# Nanobody substitutions against a response regulator receiver domain

This site on the response regulator receiver domain-containing protein of Neorhizobium alkalisoli mixes hydrophobic side chains with acidic and basic ones. A binder, here a nanobody, has to cover the nonpolar surface without stranding charged or hydrogen-bonding groups away from water. All structures and binding outcomes are computational estimates, and none has been measured.

Target: MSREAWGTSMLHDKTILLVDDQALIVLELATTLEDAGADVVTFGNAPEALAWLQATTPSAAVLDYRVGADTSASIAKTLSERGVPVLFYSGMVDLAHLPDELLAHEWLNKPSSPEDLIARLQALTA

Starting nanobody: QVQLVESGGGLVQVGGSLRLSCVVSGSDGRFYLIGWYRQAPGKRREMVADINILGSKLYAGSVKGRFTISRDNAKKTSYLQMNNVKPEDTGVYYCRLLQYSDYWGQGTQVTVSS

Folding the sequences together gives this model.
């Protein structure tokens, strides 16, 4: 494999937890992350993600802040306690009114390019 | 209203240094995540670096170790120190502020010459 191919496998050996209730967004994001070399585990709701986290720890997570009627704040808290980086990938969140513990994470507004998402995850997991 | 004004762009020789500044005006509150993006001709805009309100920094792999982002909250200004520049660093550099929405500056051109 060439050095250029190593560069394009930016997330090789990473397991990424993806939580978002919008099915088309999940499909697009999972495909993007898998093309970058990641193993992606997806959930459309916070309870199923939290259940999965009882047995497994990912390399990083991409979380929509609002997931159905819930938020992903409890997922982020669980991951922070384990030292696992979180990227919030969300729209329409007024960051001015969030507590500092949520603001400590990386935030990216929808929509953003696949390249921006991958670059941030690579930086977070390096 | 919220405005971002970049400055400090220009011509720089390969291996040289340049410092970009972004001044935020019109914001009454905390400014949370401020960052730098760049766009080369014919390419998509890409993340370079950002810094959150707590001072935590994130860098793209292509600039890590060469570029340093900082912020001065009293001056509502972010800086991007670009060291050891390469031809691939050529592009328009945009400042971005994330609050409830994204705010973007108009951009400042950086051209790296051999």
């Amino acid at each position: 494999m060439s050095r250029e191919a190593w560069g394009t496998s930016m997330l090789h050996d990473k397991t990424i937890l993806l939580v978002d209730d919008q099915a088309l967004i999940v499909l697009e994001l999972a495909t993007t992350l898998e093309d970058a070399g990641a193993d992606v585990v997806t959930f459309g709701n916070a309870p199923e993600a939290l259940a999965w986290l009882q047995a497994t720890t990912p390399s990083a997570a991409v979380l929509d802040y609002r997931v159905g009627a819930d938020t992903s704040a409890s997922i982020a808290k669980t991951l922070s306690e384990r030292g696992v980086p979180v990227l919030f990938y969300s729209g329409m969140v007024d960051l001015a009114h969030l507590p500092d513990e949520l603001l400590a994470h990386e935030w990216l507004n929808k929509p953003s390019s696949p390249e921006d998402l991958i670059a941030r995850l690579q930086a977070l997991t390096a | 209203q919220v405005q971002l004004v970049e400055s400090g762009g220009g011509l720089v020789q390969v291996g040289g240094s340049l410092r970009l500044s972004c001044v935020v005006s019109g914001s009454d509150g905390r400014f949370y995540l401020i960052g730098w993006y760049r766009q080369a001709p014919g390419k998509r805009r890409e993340m370079v670096a950002d810094i959150n309100i707590l001072g935590s920094k994130l860098y793209a792999g292509s600039v890590k170790g060469r570029f340093t982002i900082s912020r001065d909250n009293a001056k509502k200004t972010s800086y991007l120190q670009m060291n050891n520049v390469k031809p691939e660093d050529t592009g328009v550099y945009y400042c971005r502020l994330l609050q409830y929405s994204d705010y973007w500056g108009q951009g400042t051109q950086v051209t790296v010459s051999s």

Numbering is sequential along each chain and follows no antibody scheme. Each mutant is compared with the baseline, the best design so far.

## 1. Arg30His, Leu58Ile and Arg96Thr

Assuming the binder acquires Arg30His, Leu58Ile and Arg96Thr, the complex is predicted to be much less stable. In the baseline, Arg30 has no steady partner, Leu58 rests against target Glu106, Arg120, Ala123 and Leu124, and Arg96 lies near the like-charged Arg120. The mutant cannot be placed reliably on the target, and no single substitution can be blamed.

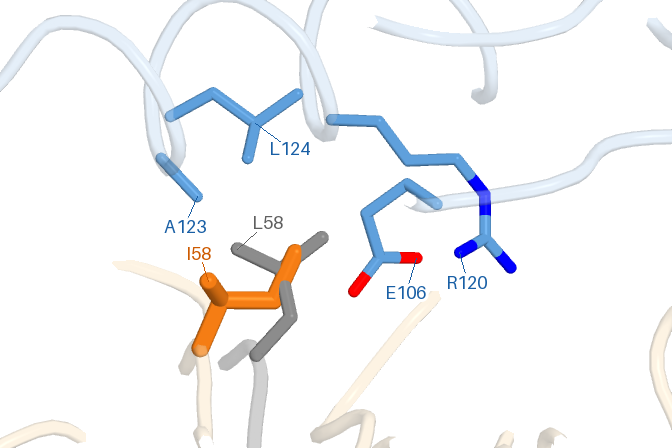
Leu58Ile, with the old side chain gray, the new one orange, and target Glu106, Arg120, Ala123 and Leu124 blue. In every panel, a dashed line is a polar contact in that particular model; the discussion ignores those that don't recur across predictions.

## 2. Tyr32Leu

Introduced into CDR1, Tyr32Leu is a large setback for predicted binding. Tyrosine lies against target Leu95, Ala96 and Leu103, whereas the leucine mutant has no dependable binding geometry. This nonpolar patch may need the breadth of an aromatic ring.

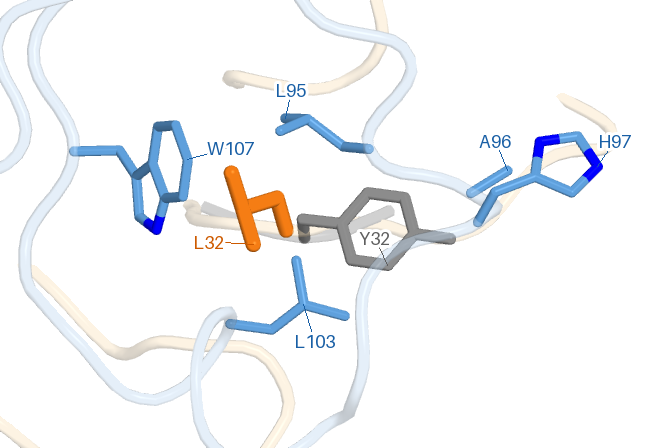
Tyr32Leu with target Leu95, Ala96, His97, Leu103 and Trp107.

## 3. Tyr59Arg

The Tyr59Arg mutant's engagement with the target is expected to fade. Either CDR2 residue only grazes target Ala123. Elsewhere, binder Leu98 loses contact with target Asn109, but nothing local explains the decline.

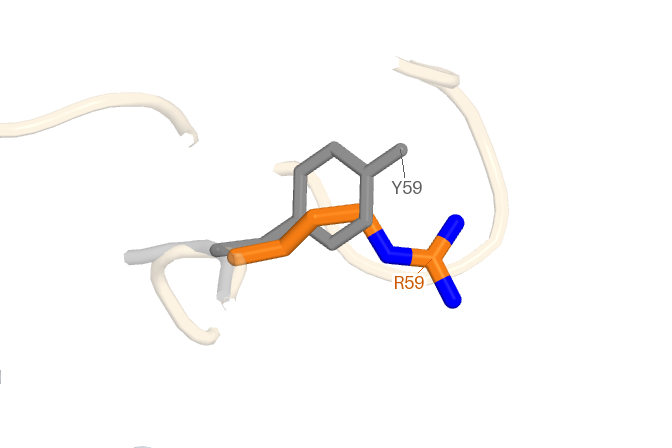
Tyr59Arg, with no target residue close enough to be drawn.

## 4. Arg30Lys

Arg30Lys registers as a predicted affinity gain and enters the baseline. Neither side chain at this CDR1 position touches the target consistently. Binder Leu33, however, now meets target Trp107, so the benefit may come indirectly from how the loop settles.

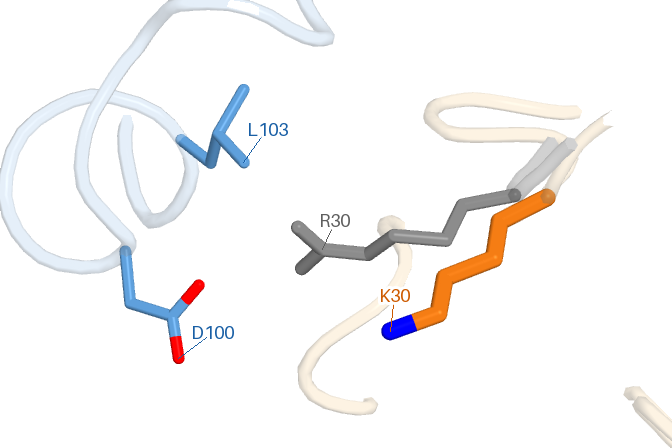
Arg30Lys with target Asp100 and Leu103.

## 5. Leu98Trp

Leu98Trp in CDR3 is predicted to give a poorer binder than the baseline. Leucine contacts target Leu95, Trp107 and Asn109; tryptophan keeps Leu95 and Trp107, reaches Leu103 and hydrogen-bonds to Asn109. Meanwhile, binder Tyr32 loses target Leu95 and Ala96, and binder Asn52 gains contact with target Ala104 but loses its hydrogen bond to the Leu103 backbone. The larger ring seems to gain at its neighbors' expense.

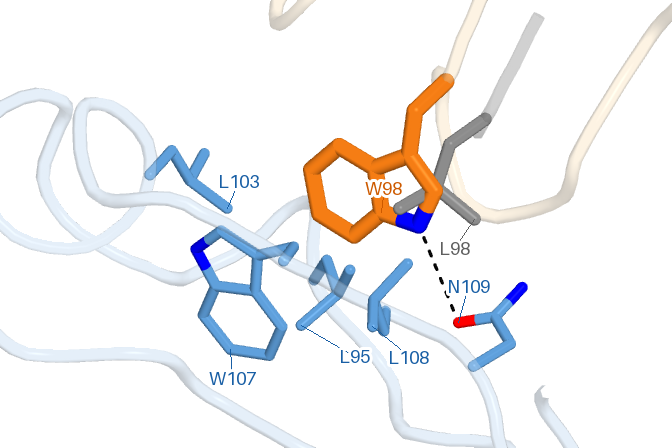
Leu98Trp with target Leu95, Leu103, Trp107, Leu108 and Asn109.

## 6. Gln99Val

Once the binder acquires Gln99Val, the modelled complex is more stable. Glutamine merely brushes target Val93 and Leu95, while valine forms a backbone-to-backbone hydrogen bond with Leu95. Its β-branched side chain may favor an extended CDR3 conformation suited to this pairing. Val99 joins Lys30 in the baseline.

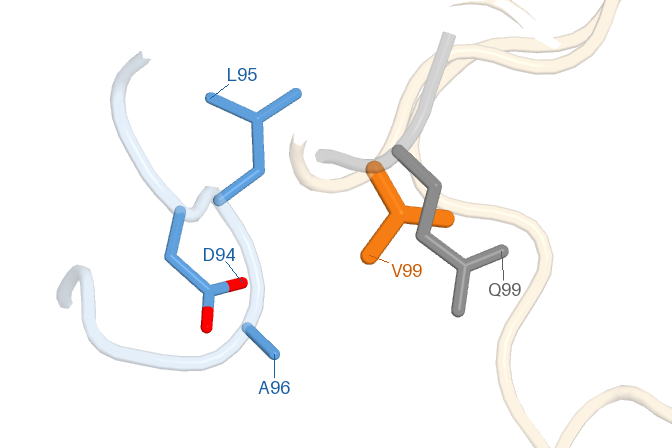
Gln99Val with target Asp94, Leu95 and Ala96.

## 7. Leu98Trp

Introduced beside Val99, Leu98Trp is a large setback for predicted binding. The baseline leucine sits against target Leu95 and Trp107, but the mutant yields no trustworthy complex. The loop in this form may have little freedom to accommodate an indole.

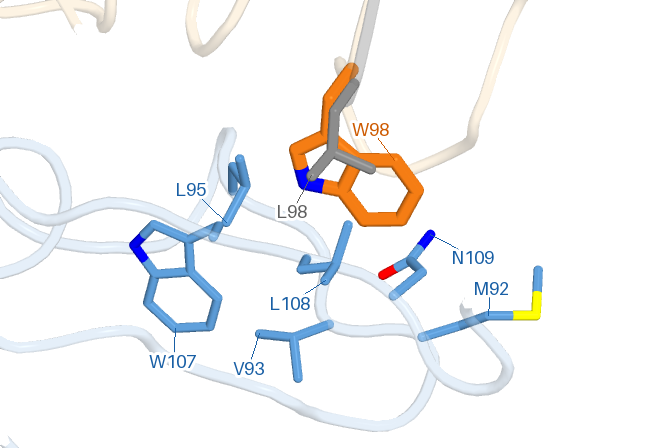
Leu98Trp laid onto the earlier design's pose, with target Met92, Val93, Leu95, Trp107 and Asn109.

## 8. Asp102Gln

The Asp102Gln mutant's engagement is predicted to fade sharply. The substitution removes a negative charge from CDR3, yet both residues make only marginal contact with target Asn109. The contacts do not account for the loss.

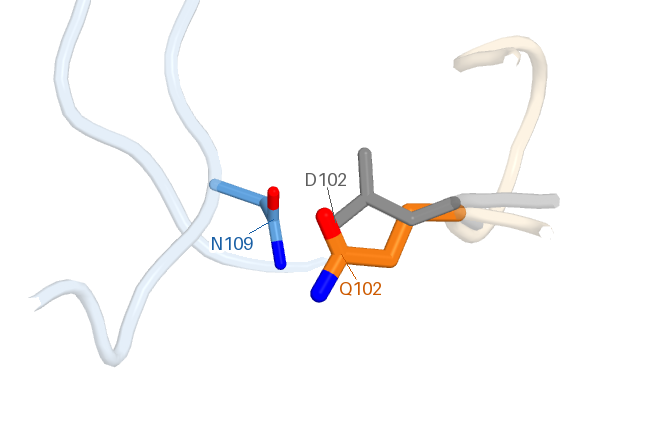
Asp102Gln with target Asn109.

## 9. Leu33Ile, Leu58Glu and Tyr59Trp

Together, Leu33Ile, Leu58Glu and Tyr59Trp register as a large predicted affinity loss. In the baseline, Leu33 contacts target Trp107, Leu58 covers the patch around target Leu124, and Tyr59 skims target Ala123. The mutant's placement is uncertain. A carboxylate beside nonpolar residues and target Glu106 is plausibly unfavorable, although its effect is not isolated.

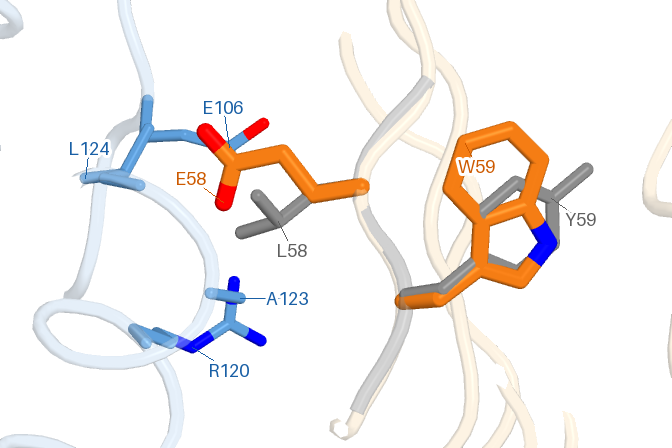
Leu58Glu and Tyr59Trp laid onto the earlier design's pose, with target Glu106, Arg120, Ala123 and Leu124.

## 10. Tyr100Asp

Tyr100Asp in CDR3 is expected to bind less well than the baseline. Tyrosine lies against target Met92 and Asp94, whereas aspartate retains only Asp94, which may repel it. Binder Asn52 also loses its hydrogen bond to the target Leu103 backbone.

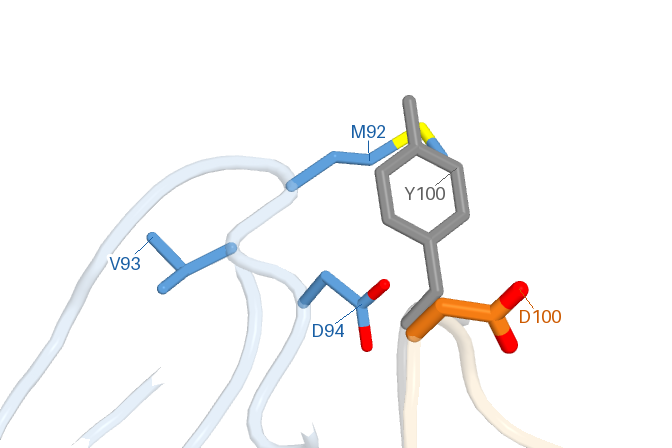
Tyr100Asp with target Met92, Val93 and Asp94.

## 11. Ser101Met

If the binder acquires Ser101Met, the complex is predicted to be less stable. This CDR3 serine scarcely reaches target Met92 and Asn109, while methionine settles against Met92. The hydrogen bond from binder Asn52 to target Leu103 disappears again, suggesting that the added nonpolar contact carries a cost elsewhere.

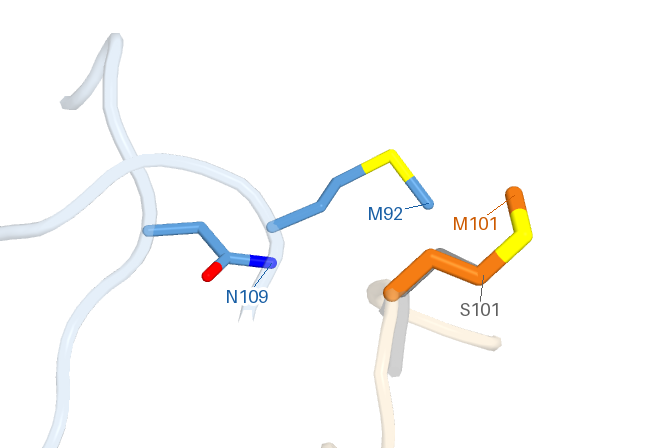
Ser101Met with target Met92 and Asn109.

## 12. Asp50Thr

Introduced into CDR2, Asp50Thr is a major setback for computed binding. Aspartate forms a salt bridge with target Arg120 while lying near the acidic Glu106. Neutral threonine cannot supply that bridge, and no reliable arrangement emerges. The attraction to Arg120 probably outweighs any repulsion from Glu106.

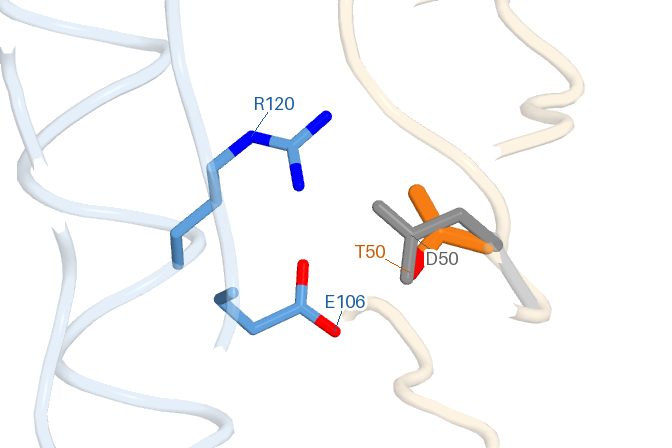
Asp50Thr laid onto the earlier design's pose, with target Glu106 and Arg120.

## 13. Asn52Tyr, Leu58Tyr and Asp102Gln

With Asn52Tyr, Leu58Tyr and Asp102Gln, engagement is expected to weaken greatly. Baseline Asn52 hydrogen-bonds to the target backbone at Leu103 and Ala104, Leu58 adjoins target Ala123 and Leu124, and Asp102 grazes target Asn109. The mutant has no well-defined placement. The rings may crowd CDR2, but Asp102Gln alone is already very damaging in this baseline.

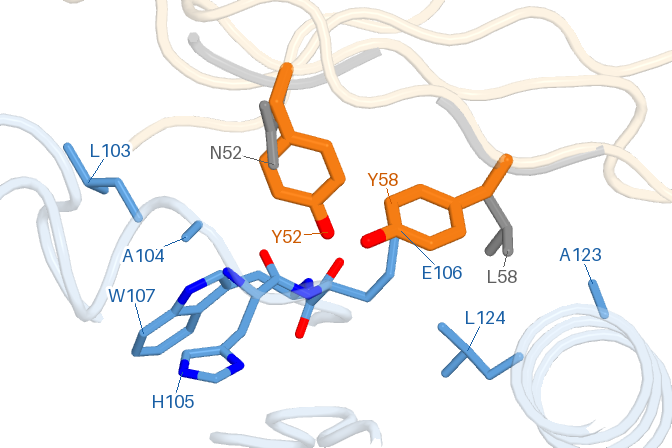
Leu58Tyr and Asn52Tyr laid onto the earlier design's pose, with target Leu103 through Trp107, Ala123 and Leu124.

## 14. Leu98Trp, Tyr100Gly and Asp102Gln

Leu98Trp, Tyr100Gly and Asp102Gln together register as a predicted affinity gain, and all enter the baseline. Relative to leucine, Trp98 keeps target Trp107, trades Leu95 for Val93 and Leu103, and hydrogen-bonds to Asn109. Gly100 gives up tyrosine's contacts with target Met92 and Asp94 for a backbone-to-backbone hydrogen bond with Val93. Gln102 now rests against target Asn109 and hydrogen-bonds to its backbone.

Elsewhere, binder Lys30 reaches target Leu95, and binder Leu33 and Asp50 meet target Glu106. Binder Asn52, Leu54 and Leu58 lose their links to target Leu103, Asp100 and Arg120, respectively.

Leu98Trp and Asp102Gln are each unfavorable alone, so their effects depend on context. Glycine may let CDR3 reshape around them, but it is never tested separately, and the gain belongs to the combination.

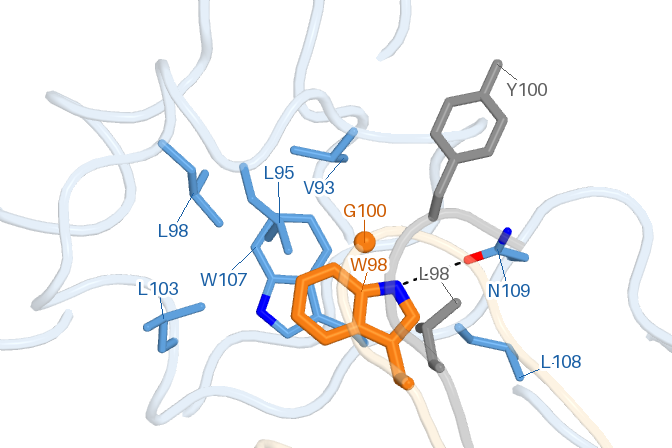
Leu98Trp and Tyr100Gly with target Val93, Leu95, Leu103, Trp107 and Asn109.

## 15. Ile53Val

Ile53Val in CDR2 is predicted to bind on par with the baseline. Valine preserves isoleucine's contact with target Leu103 and adds Ala104, so the extra carbon appears dispensable. The baseline keeps Ile53.

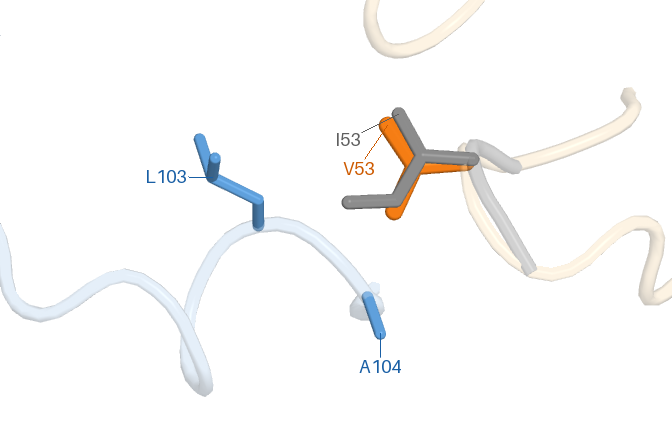
Ile53Val with target Leu103 and Ala104.

## 16. Leu58Phe

Assuming the binder acquires Leu58Phe, the modelled complex is far less stable. This CDR2 leucine fits against target Glu106, Ala123 and Leu124, whereas the mutant cannot be positioned with confidence. Both side chains are hydrophobic, which points to size or shape as the likely difficulty.

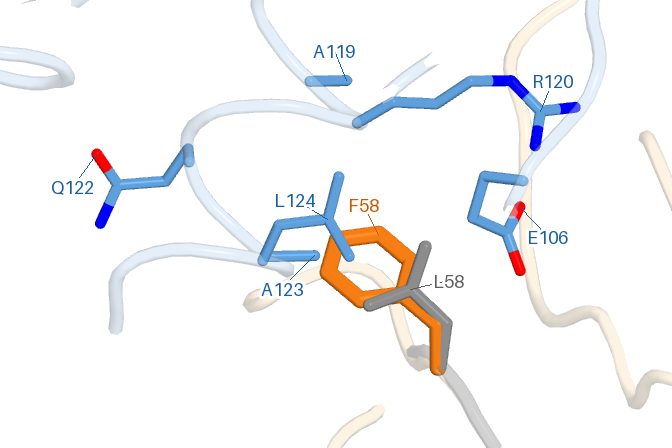
Leu58Phe laid onto the earlier design's pose, with target Glu106, Arg120, Ala123 and Leu124.

## The resulting design and what the predictions favor

The best design is mutant 14, carrying Arg30Lys, Leu98Trp, Gln99Val, Tyr100Gly and Asp102Gln. Its interface is modelled with confidence, and its predicted binding is far better than that of the starting nanobody.

Final nanobody: QVQLVESGGGLVQVGGSLRLSCVVSGSDGKFYLIGWYRQAPGKRREMVADINILGSKLYAGSVKGRFTISRDNAKKTSYLQMNNVKPEDTGVYYCRLWVGSQYWGQGTQVTVSS

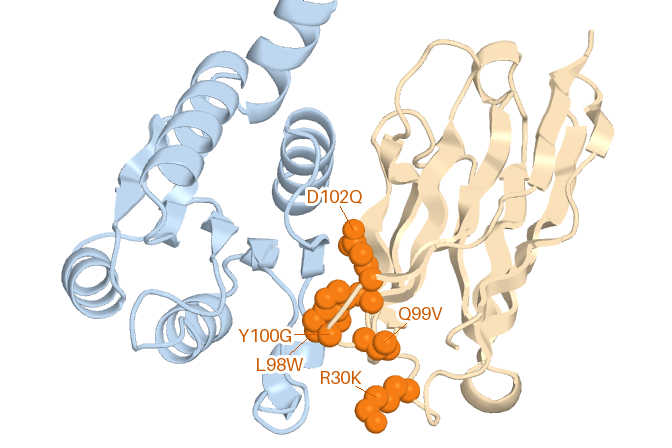
The final complex, with the target pale blue, the binder pale orange and side chains that differ from the start as orange spheres.

On the target's hydrophobic surface around Leu95, Leu103 and Trp107, the predictions favor an aromatic residue at binder position 32, supported by Leu33 and either isoleucine or valine at 53. Lysine is preferred to arginine at 30. In CDR3, they favor hydrogen bonds to the target backbone, obtained with Val99 and then with Trp98, Gly100 and Gln102 as a set.

On the charged side, they favor an acidic residue at binder position 50, facing target Arg120, and leucine at 58. Binder Tyr37 hydrogen-bonds to target Asp116 and Arg120, binder Arg44 pairs with Glu115, and binder Met47 lies against Arg120, although these framework positions are untested. Binder Asn52 supplies a hydrogen bond to the target Ala104 backbone.

The predictions argue against replacing binder Asp50 with threonine or Tyr32 with leucine, and against Phe58, Arg59, Asp100 or Met101 in the binder. They also disfavor introducing Trp98 or Gln102 alone. A new contact is no guarantee of better predicted binding, because it can come at the expense of others.